# Tuning a nanobody against bacterial acylphosphatase

Target, a bacterial acylphosphatase: MAVKRAHLWIEGRVQGVFYRAWTRQMATGLGLKGWVKNLPDGRVEAVFEGPEEKVQEAIKHCWQGPPAARVTDIDIQWEEPEGDYKGFEIRYY

Starting binder, a nanobody: QLQLVESGGGLVQAGGSMRLSCAASRNIDFYVVGWHRQAPGKQRELVAKIVFAVTQYADSVKGRFTISRDNTKNTVYLQMNSLKVEDTAVYYCAARDVLTHETYWGQGTQVTVSS

Backbone model:
């Protein structure tokens, strides 16, 4: 099972709706590593690293988000895995 | 591999209505599907898009245009009401895969609004 890294930029009503906390819980439940953070321009940025099938599942979940979110777009870049993440964390900077 | 065919364009009087259709060659449940338009000498601009149940509209068409989908027909519609001369453009359907980001375009359909 191939390890993959997906880098996401998430647009919409995605800040102030518990998106980051929801993402950490979802990614942890899938056994994924990486991080999620808010960007100054109103987007959410996330990285998921782990088995490809689980990363794809995380992307599908991100389109839904928590109940108060309204996702209008996600930009995705598939990258080479780094292997340095210990878990899934919320970043503030 | 995904083919998109637009239909429904033509000539319409200002204040009138028109419905565009975008028929996809296969299931589009996991695509961001949108309508873009390009007037002569202008850049192509997003008009409306739909992904799952979430819609988004350009400010210039809010309240006048409605995007919708019929999953049983793999078809996305753009209902255009209260048309203005400024809405004259070639309208293109686009679909972007939510996982791969691969984007597919139709050939476009002309909408001409006469005063």
């Amino acid at each position: 099972m191939a390890v993959k890294r997906a880098h996401l930029w998430i647009e919409g009503r995605v800040q102030g709706v518990f998106y980051r906390a929801w993402t950490r819980q979802m990614a942890t439940g899938l056994g994924l590593k990486g991080w999620v953070k808010n960007l100054p321009d109103g987007r959410v940025e996330a990285v998921f690293e782990g088995p490809e099938e689980k990363v794809q599942e995380a992307i599908k979940h991100c389109w839904q988000g928590p109940p108060a979110a309204r996702v209008t777009d996600i930009d995705i870049q598939w990258e080479e895995p780094e292997g340095d993440y210990k878990g899934f964390e919320i970043r503030y900077y | 591999q995904l083919q998109l065919v637009e239909s429904g364009g033509g000539l319409v009087q200002a204040g009138g209505s028109m419905r565009l259709s975008c028929a996809a060659s296969r299931n589009i449940d996991f695509y961001v599907v949108g309508w873009h338009r390009q007037a002569p000498g202008k850049q192509r601009e997003l008009v409306a898009k739909i992904v799952f149940a979430v819609t988004q509209y350009a400010d210039s068409v809010k309240g006048r245009f409605t995007i919708s989908r019929d999953n049983t027909k793999n078809t996305v519609y753009l209902q255009m009401n209260s048309l203005k001369v400024e809405d004259t453009a070639v309208y293109y359907c686009a679909a972007r895969d939510v996982l791969t980001h691969e984007t597919y375009w139709g050939q476009g359909t002309q909408v001409t609004v006469s005063s």

The target site spans a helix (Q56, I59, K60, W63, Q64), a loop (R70, V71) and a strand (T72 to I76, W78). The nanobody meets it with its three binding loops, CDR1, CDR2 and CDR3. Numbering runs sequentially along each chain, without an antibody scheme.

All structures here are models, and every binding effect is computed from them rather than measured. Each round tests a mutation on the reference, the best design so far, and only improvements carry forward.

## CDR2 at the target's loop and helix

Round 1. Binder V54 rests against target R70 and T72. Suppose someone swaps in V54I: is that an upgrade for binding?

Prediction: No, a downgrade. The variant has no reliable bound pose, so perhaps even one extra carbon fits awkwardly here.

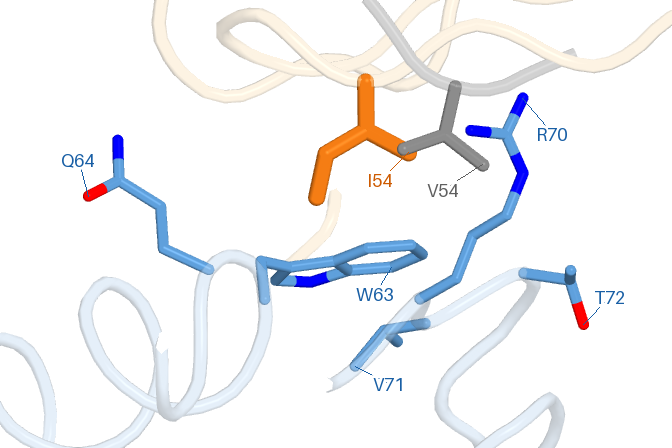
V54I near target W63, Q64 and R70 to T72, with the old side chain gray, the new one orange and target residues blue. Here and below, any dashes link polar atoms that lie close in one sampled model; the description keeps to bonds found in a majority of the models.

Round 2. Binder Q56 lies against target T72. Does Q56H impair binding?

Prediction: Yes, binding is impaired. The binder's placement becomes uncertain. A rigid ring may suit this spot less well than flexible glutamine.

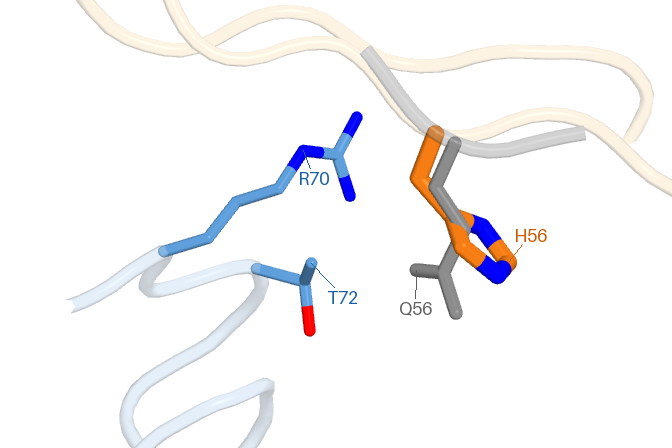
Binder Q56H beside target R70 and T72.

Round 3. Binder V51 touches target W63. Does V51W leave binding intact?

Prediction: No, it impairs binding. No dependable pose emerges, plausibly because tryptophan is too bulky for the space valine fills.

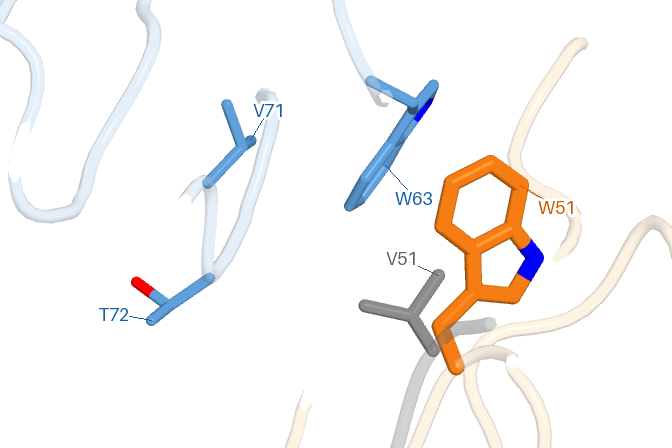
V51W overlaid on the reference pose, with target W63, V71 and T72.

## CDR3 across the strand and helix

Round 4. Binder R96 forms a salt bridge with target D73. Would R96G be an upgrade?

Prediction: No, a downgrade. The bound arrangement is unclear. Glycine cannot pair with the target's negative charge, and it may also loosen CDR3.

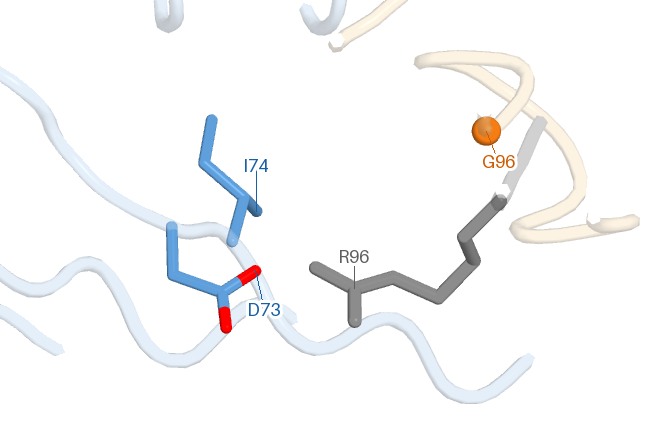
R96G beside target D73 and I74.

Round 5. Binder L99 nestles against target Q56, I59 and K60, and its backbone hydrogen-bonds to W78. Does L99D impair binding?

Prediction: Yes, it does. The model yields no trustworthy pose. Despite the nearby lysine, this patch probably prefers a hydrophobic side chain to a partly buried charge.

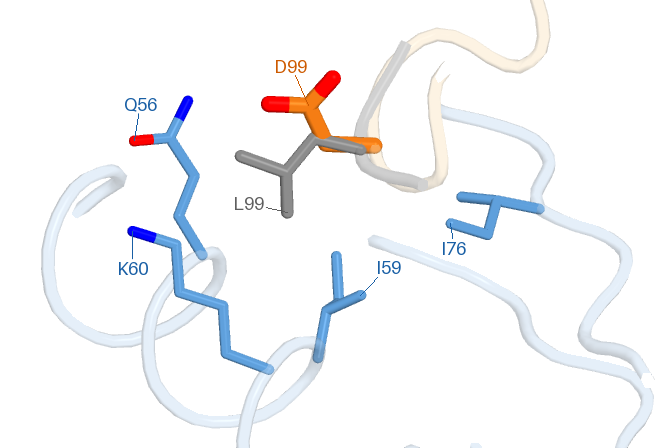
L99D overlaid on the reference pose, with target Q56, I59, K60 and I76.

## CDR1 and the helix-facing side of CDR2

Round 6. Binder D29, in CDR1, makes no lasting target contact. Does D29E leave binding intact?

Prediction: Yes, and it improves it. E29 has no steady partner either, and binder Q56 loses its contact with target T72, so the contacts do not explain the gain. D29E joins the reference.

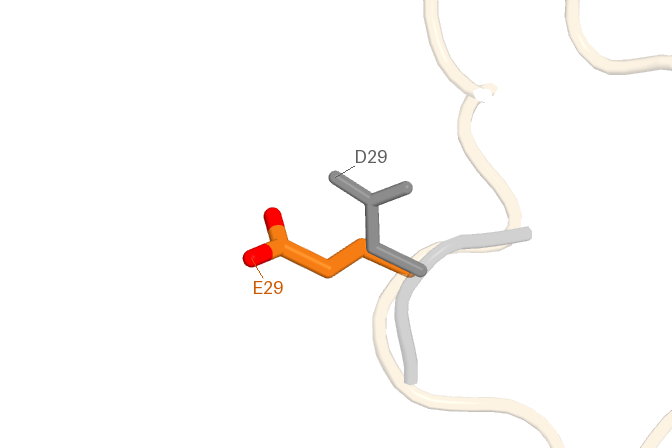
D29E, with no target residue close enough to draw.

Round 7. Binder F52 leans on target W63. Suppose F52A goes in: is that an upgrade?

Prediction: No, a downgrade. The binder cannot be placed with confidence. Alanine is probably too short to cover the tryptophan.

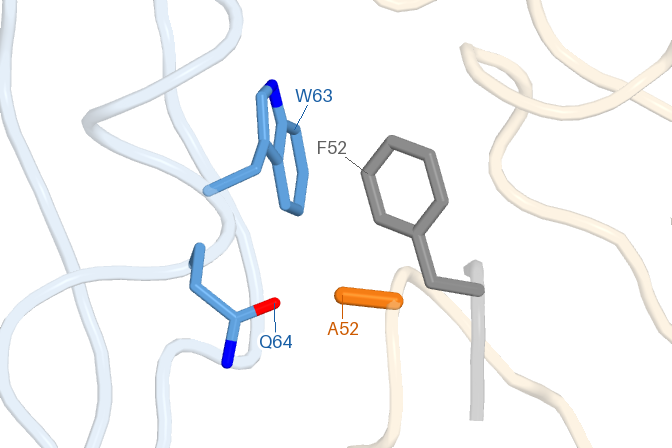
F52A beside target W63 and Q64.

Round 8. The reference still has F52 against target W63. Does F52M impair binding?

Prediction: No, binding is left about the same. M52 only grazes target K60, W63 and Q64. Binder Q56 regains target T72, binder H101 shifts its hydrogen bond from target D75 to the I74 backbone, and binder V98 and L99 lose backbone hydrogen bonds. Long, flexible methionine seems a passable substitute, but F52 stays.

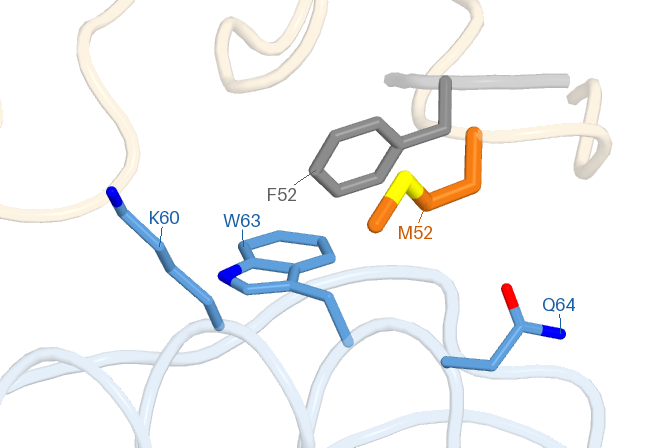
F52M beside target K60, W63 and Q64.

## Along CDR3

Round 9. Binder D97 has no steady partner on the target. Does D97A leave binding intact?

Prediction: Yes, and it improves it greatly. A97 also lacks a steady partner, but contacts shift toward the helix. Binder E29 gains a salt bridge to target K60, binder F52 reaches that same lysine, and binder V54 leaves target R70 and T72 for Q64. Binder K49 loses its salt bridge to target D73. Removing the charge may let the loops settle differently. D97A joins the reference.

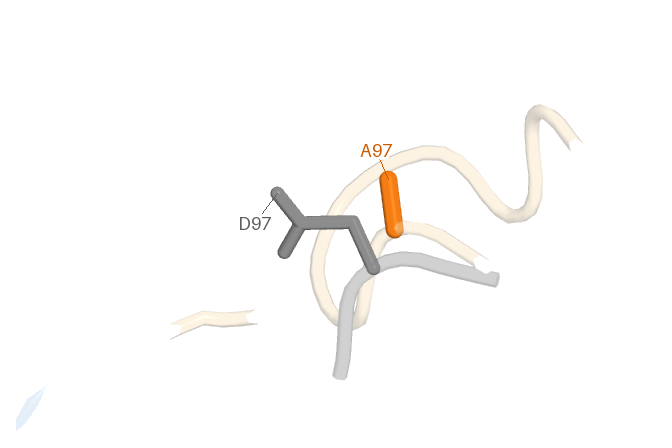
D97A, with no target residue close enough to draw.

Round 10. Binder H101 rests on target D75, hydrogen-bonding to it and to the I76 backbone. Would H101G be an upgrade?

Prediction: No, more of a wash. G101 keeps none of those contacts, which suggests they add little net benefit. H101 stays.

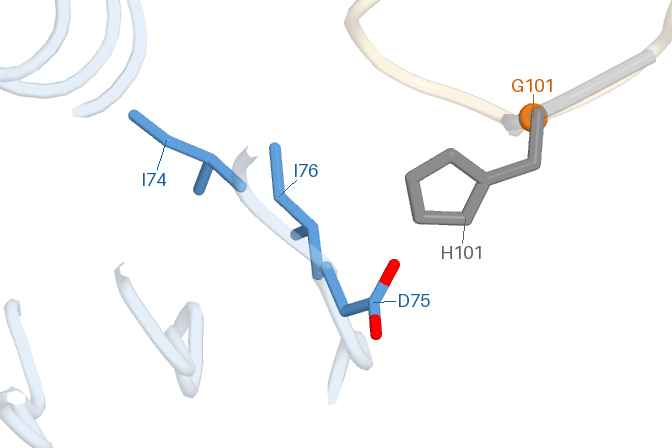
H101G beside target I74, D75 and I76.

## Around target W63

Round 11. Binder F52 now touches both target K60 and W63. Does F52L impair binding?

Prediction: Yes, severely. No reliable pose remains. Branched leucine may lack the reach of phenylalanine or methionine, although methionine's result comes from an earlier reference.

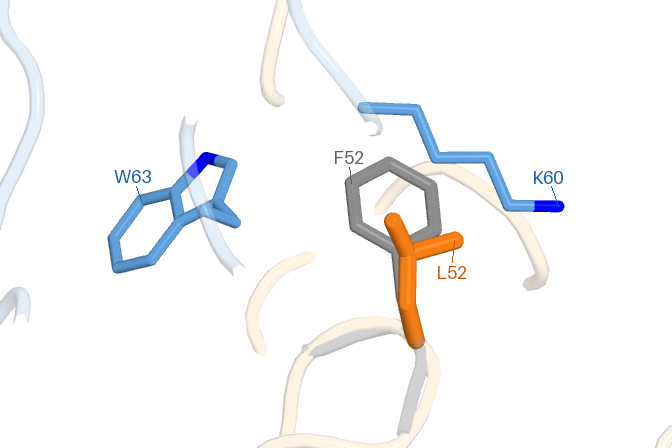
F52L overlaid on the reference pose, with target K60 and W63.

Round 12. Binder V32, in CDR1, also sits against target W63. Does V32Y leave binding intact?

Prediction: No, it impairs binding greatly. The pose becomes uncertain, probably because tyrosine's ring crowds a space suited to valine.

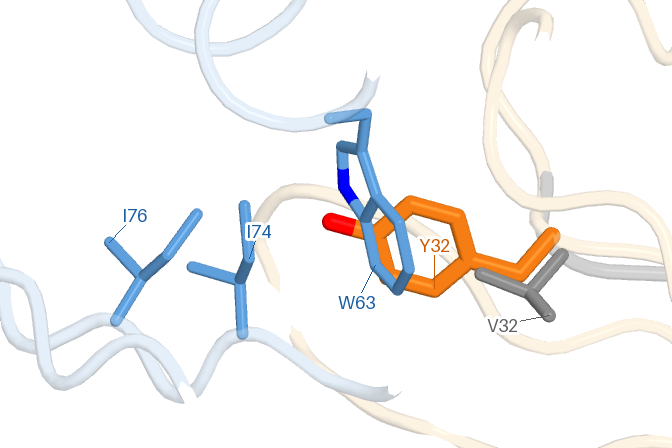
V32Y overlaid on the reference pose, with target W63, I74 and I76.

Round 13. Binder V51 still contacts target W63. Suppose someone swaps in V51D: is that an upgrade?

Prediction: No, a steep downgrade. No convincing complex emerges, and burying a charge against tryptophan is likely costly. Together with V51W, this suggests the position needs something both small and nonpolar.

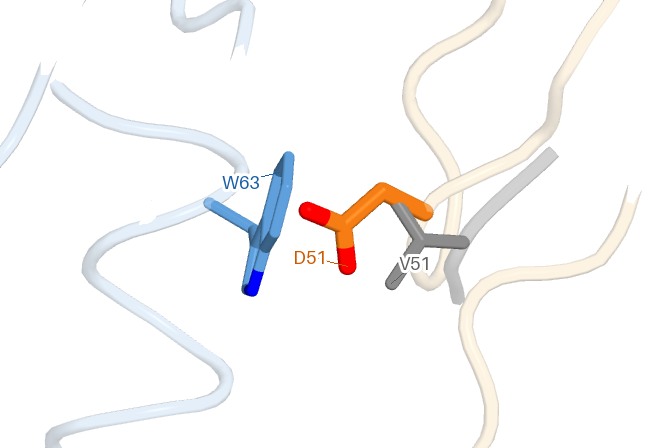
V51D overlaid on the reference pose, with target W63.

## The helix and loop edges of the site

Round 14. Binder F30, in CDR1, now only brushes target Q56. Does F30W impair binding?

Prediction: No, it improves binding greatly. W30 settles against target Q56 and K60, while binder E29 loses its salt bridge to that lysine. The larger ring probably covers more of these long side chains, outweighing the lost charge pair. F30W joins the reference.

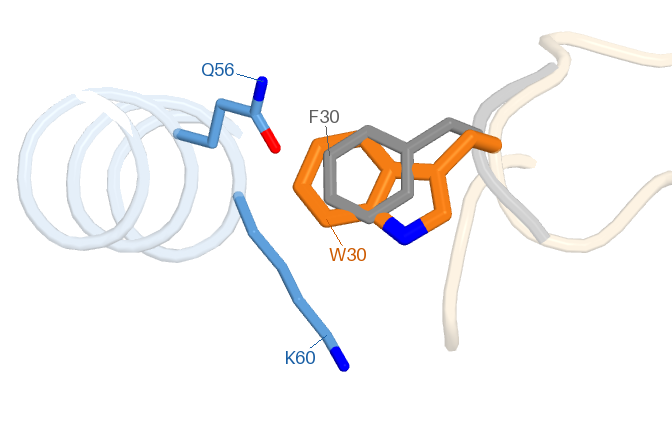
F30W beside target Q56 and K60.

Round 15. The binder's own Q56 touches target T72 and hydrogen-bonds to the V71 backbone. Does Q56L leave binding intact?

Prediction: Yes, and it improves it. L56 gives up the hydrogen bond but lies against target R70 and T72, and binder V54 gains contact with target W63. Leucine may fit the nonpolar parts of arginine and threonine better than glutamine or histidine does. Q56L joins the reference.

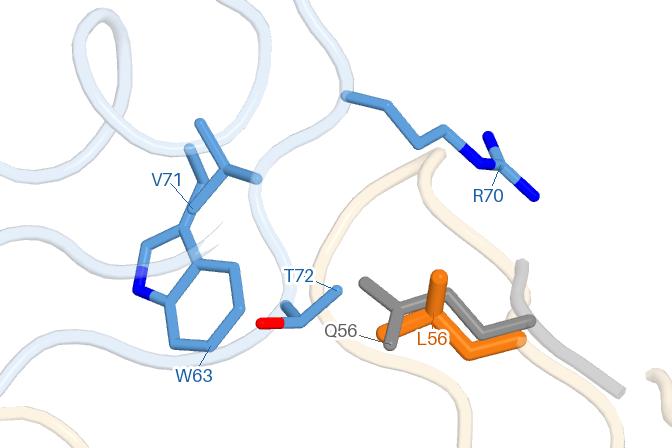
Binder Q56L near target W63, R70, V71 and T72.

## The strand and the helix face

Round 16. Binder H101 still hydrogen-bonds to target D75 and the I76 backbone. Would H101G be an upgrade on this newer reference?

Prediction: No, a wash again. G101 has no lasting contact, binder V54 slips off target W63, and binder L99 loses its packing against target W78. Water may readily replace the histidine's hydrogen bonds. H101 stays.

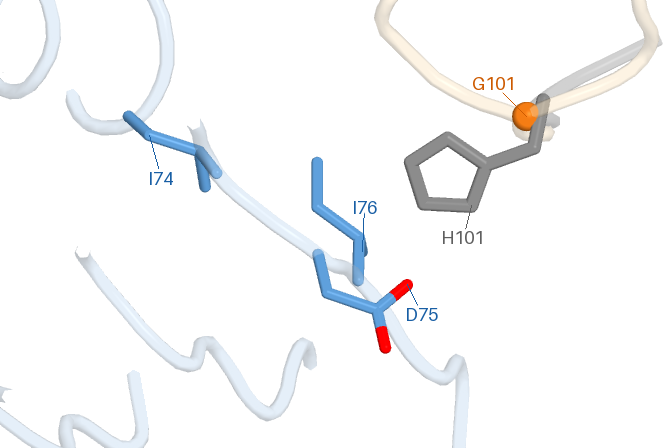
H101G beside target I74, D75 and I76.

Round 17. Binder V51 remains against target W63. Does V51D impair binding of this reference?

Prediction: Yes, severely. Again there is no dependable pose, suggesting that gains elsewhere cannot offset a charge here.

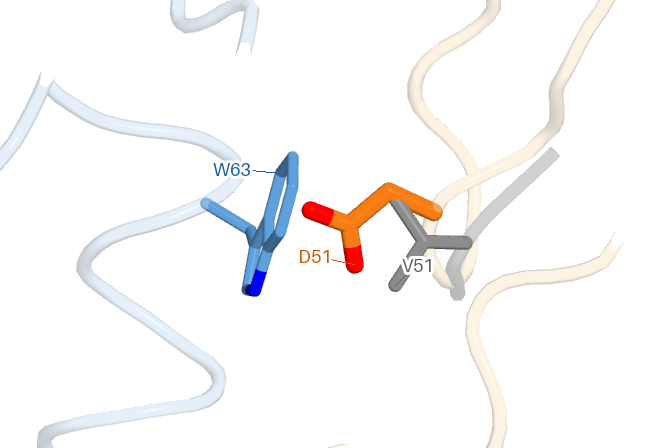
V51D overlaid on the reference pose, with target W63.

## What this target wants from a binder

The best design carries D29E/F30W/Q56L/D97A. Its interface is confidently modelled, and it is predicted to bind far better than the start.

Final sequence: QLQLVESGGGLVQAGGSMRLSCAASRNIEWYVVGWHRQAPGKQRELVAKIVFAVTLYADSVKGRFTISRDNTKNTVYLQMNSLKVEDTAVYYCAARAVLTHETYWGQGTQVTVSS

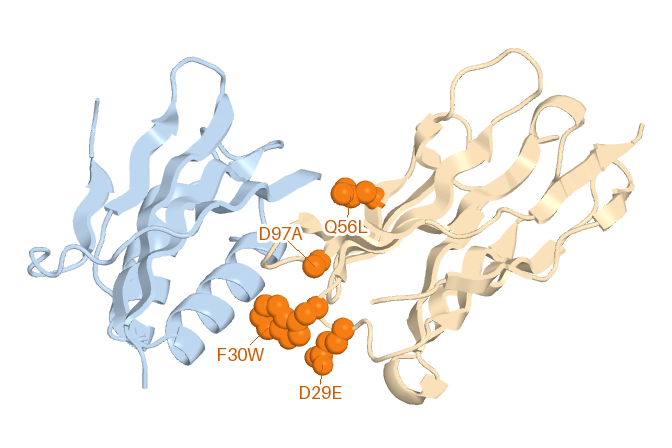
The final complex, with the target pale blue, the binder pale orange and the mutated side chains as orange spheres.

The predictions favor a closely fitted hydrophobic cluster around target W63: small valines at binder positions 32 and 51, and phenylalanine at 52, where methionine seems tolerable. At the edges, they favor tryptophan at binder position 30 against target Q56 and K60, and leucine at binder position 56 against target R70 and T72.

In CDR3, they favor arginine at 96 opposite target D73 and leucine at 99 near target I59, while the histidine at 101 appears dispensable. Binder E29 and especially A97 are preferred although neither steadily touches the target in the final model, so positions outside the contact patch deserve attention too.

The predictions argue against aspartate at binder positions 51 and 99, large rings at 32 and 51, alanine or leucine at 52, isoleucine at 54, histidine at 56 and glycine at 96.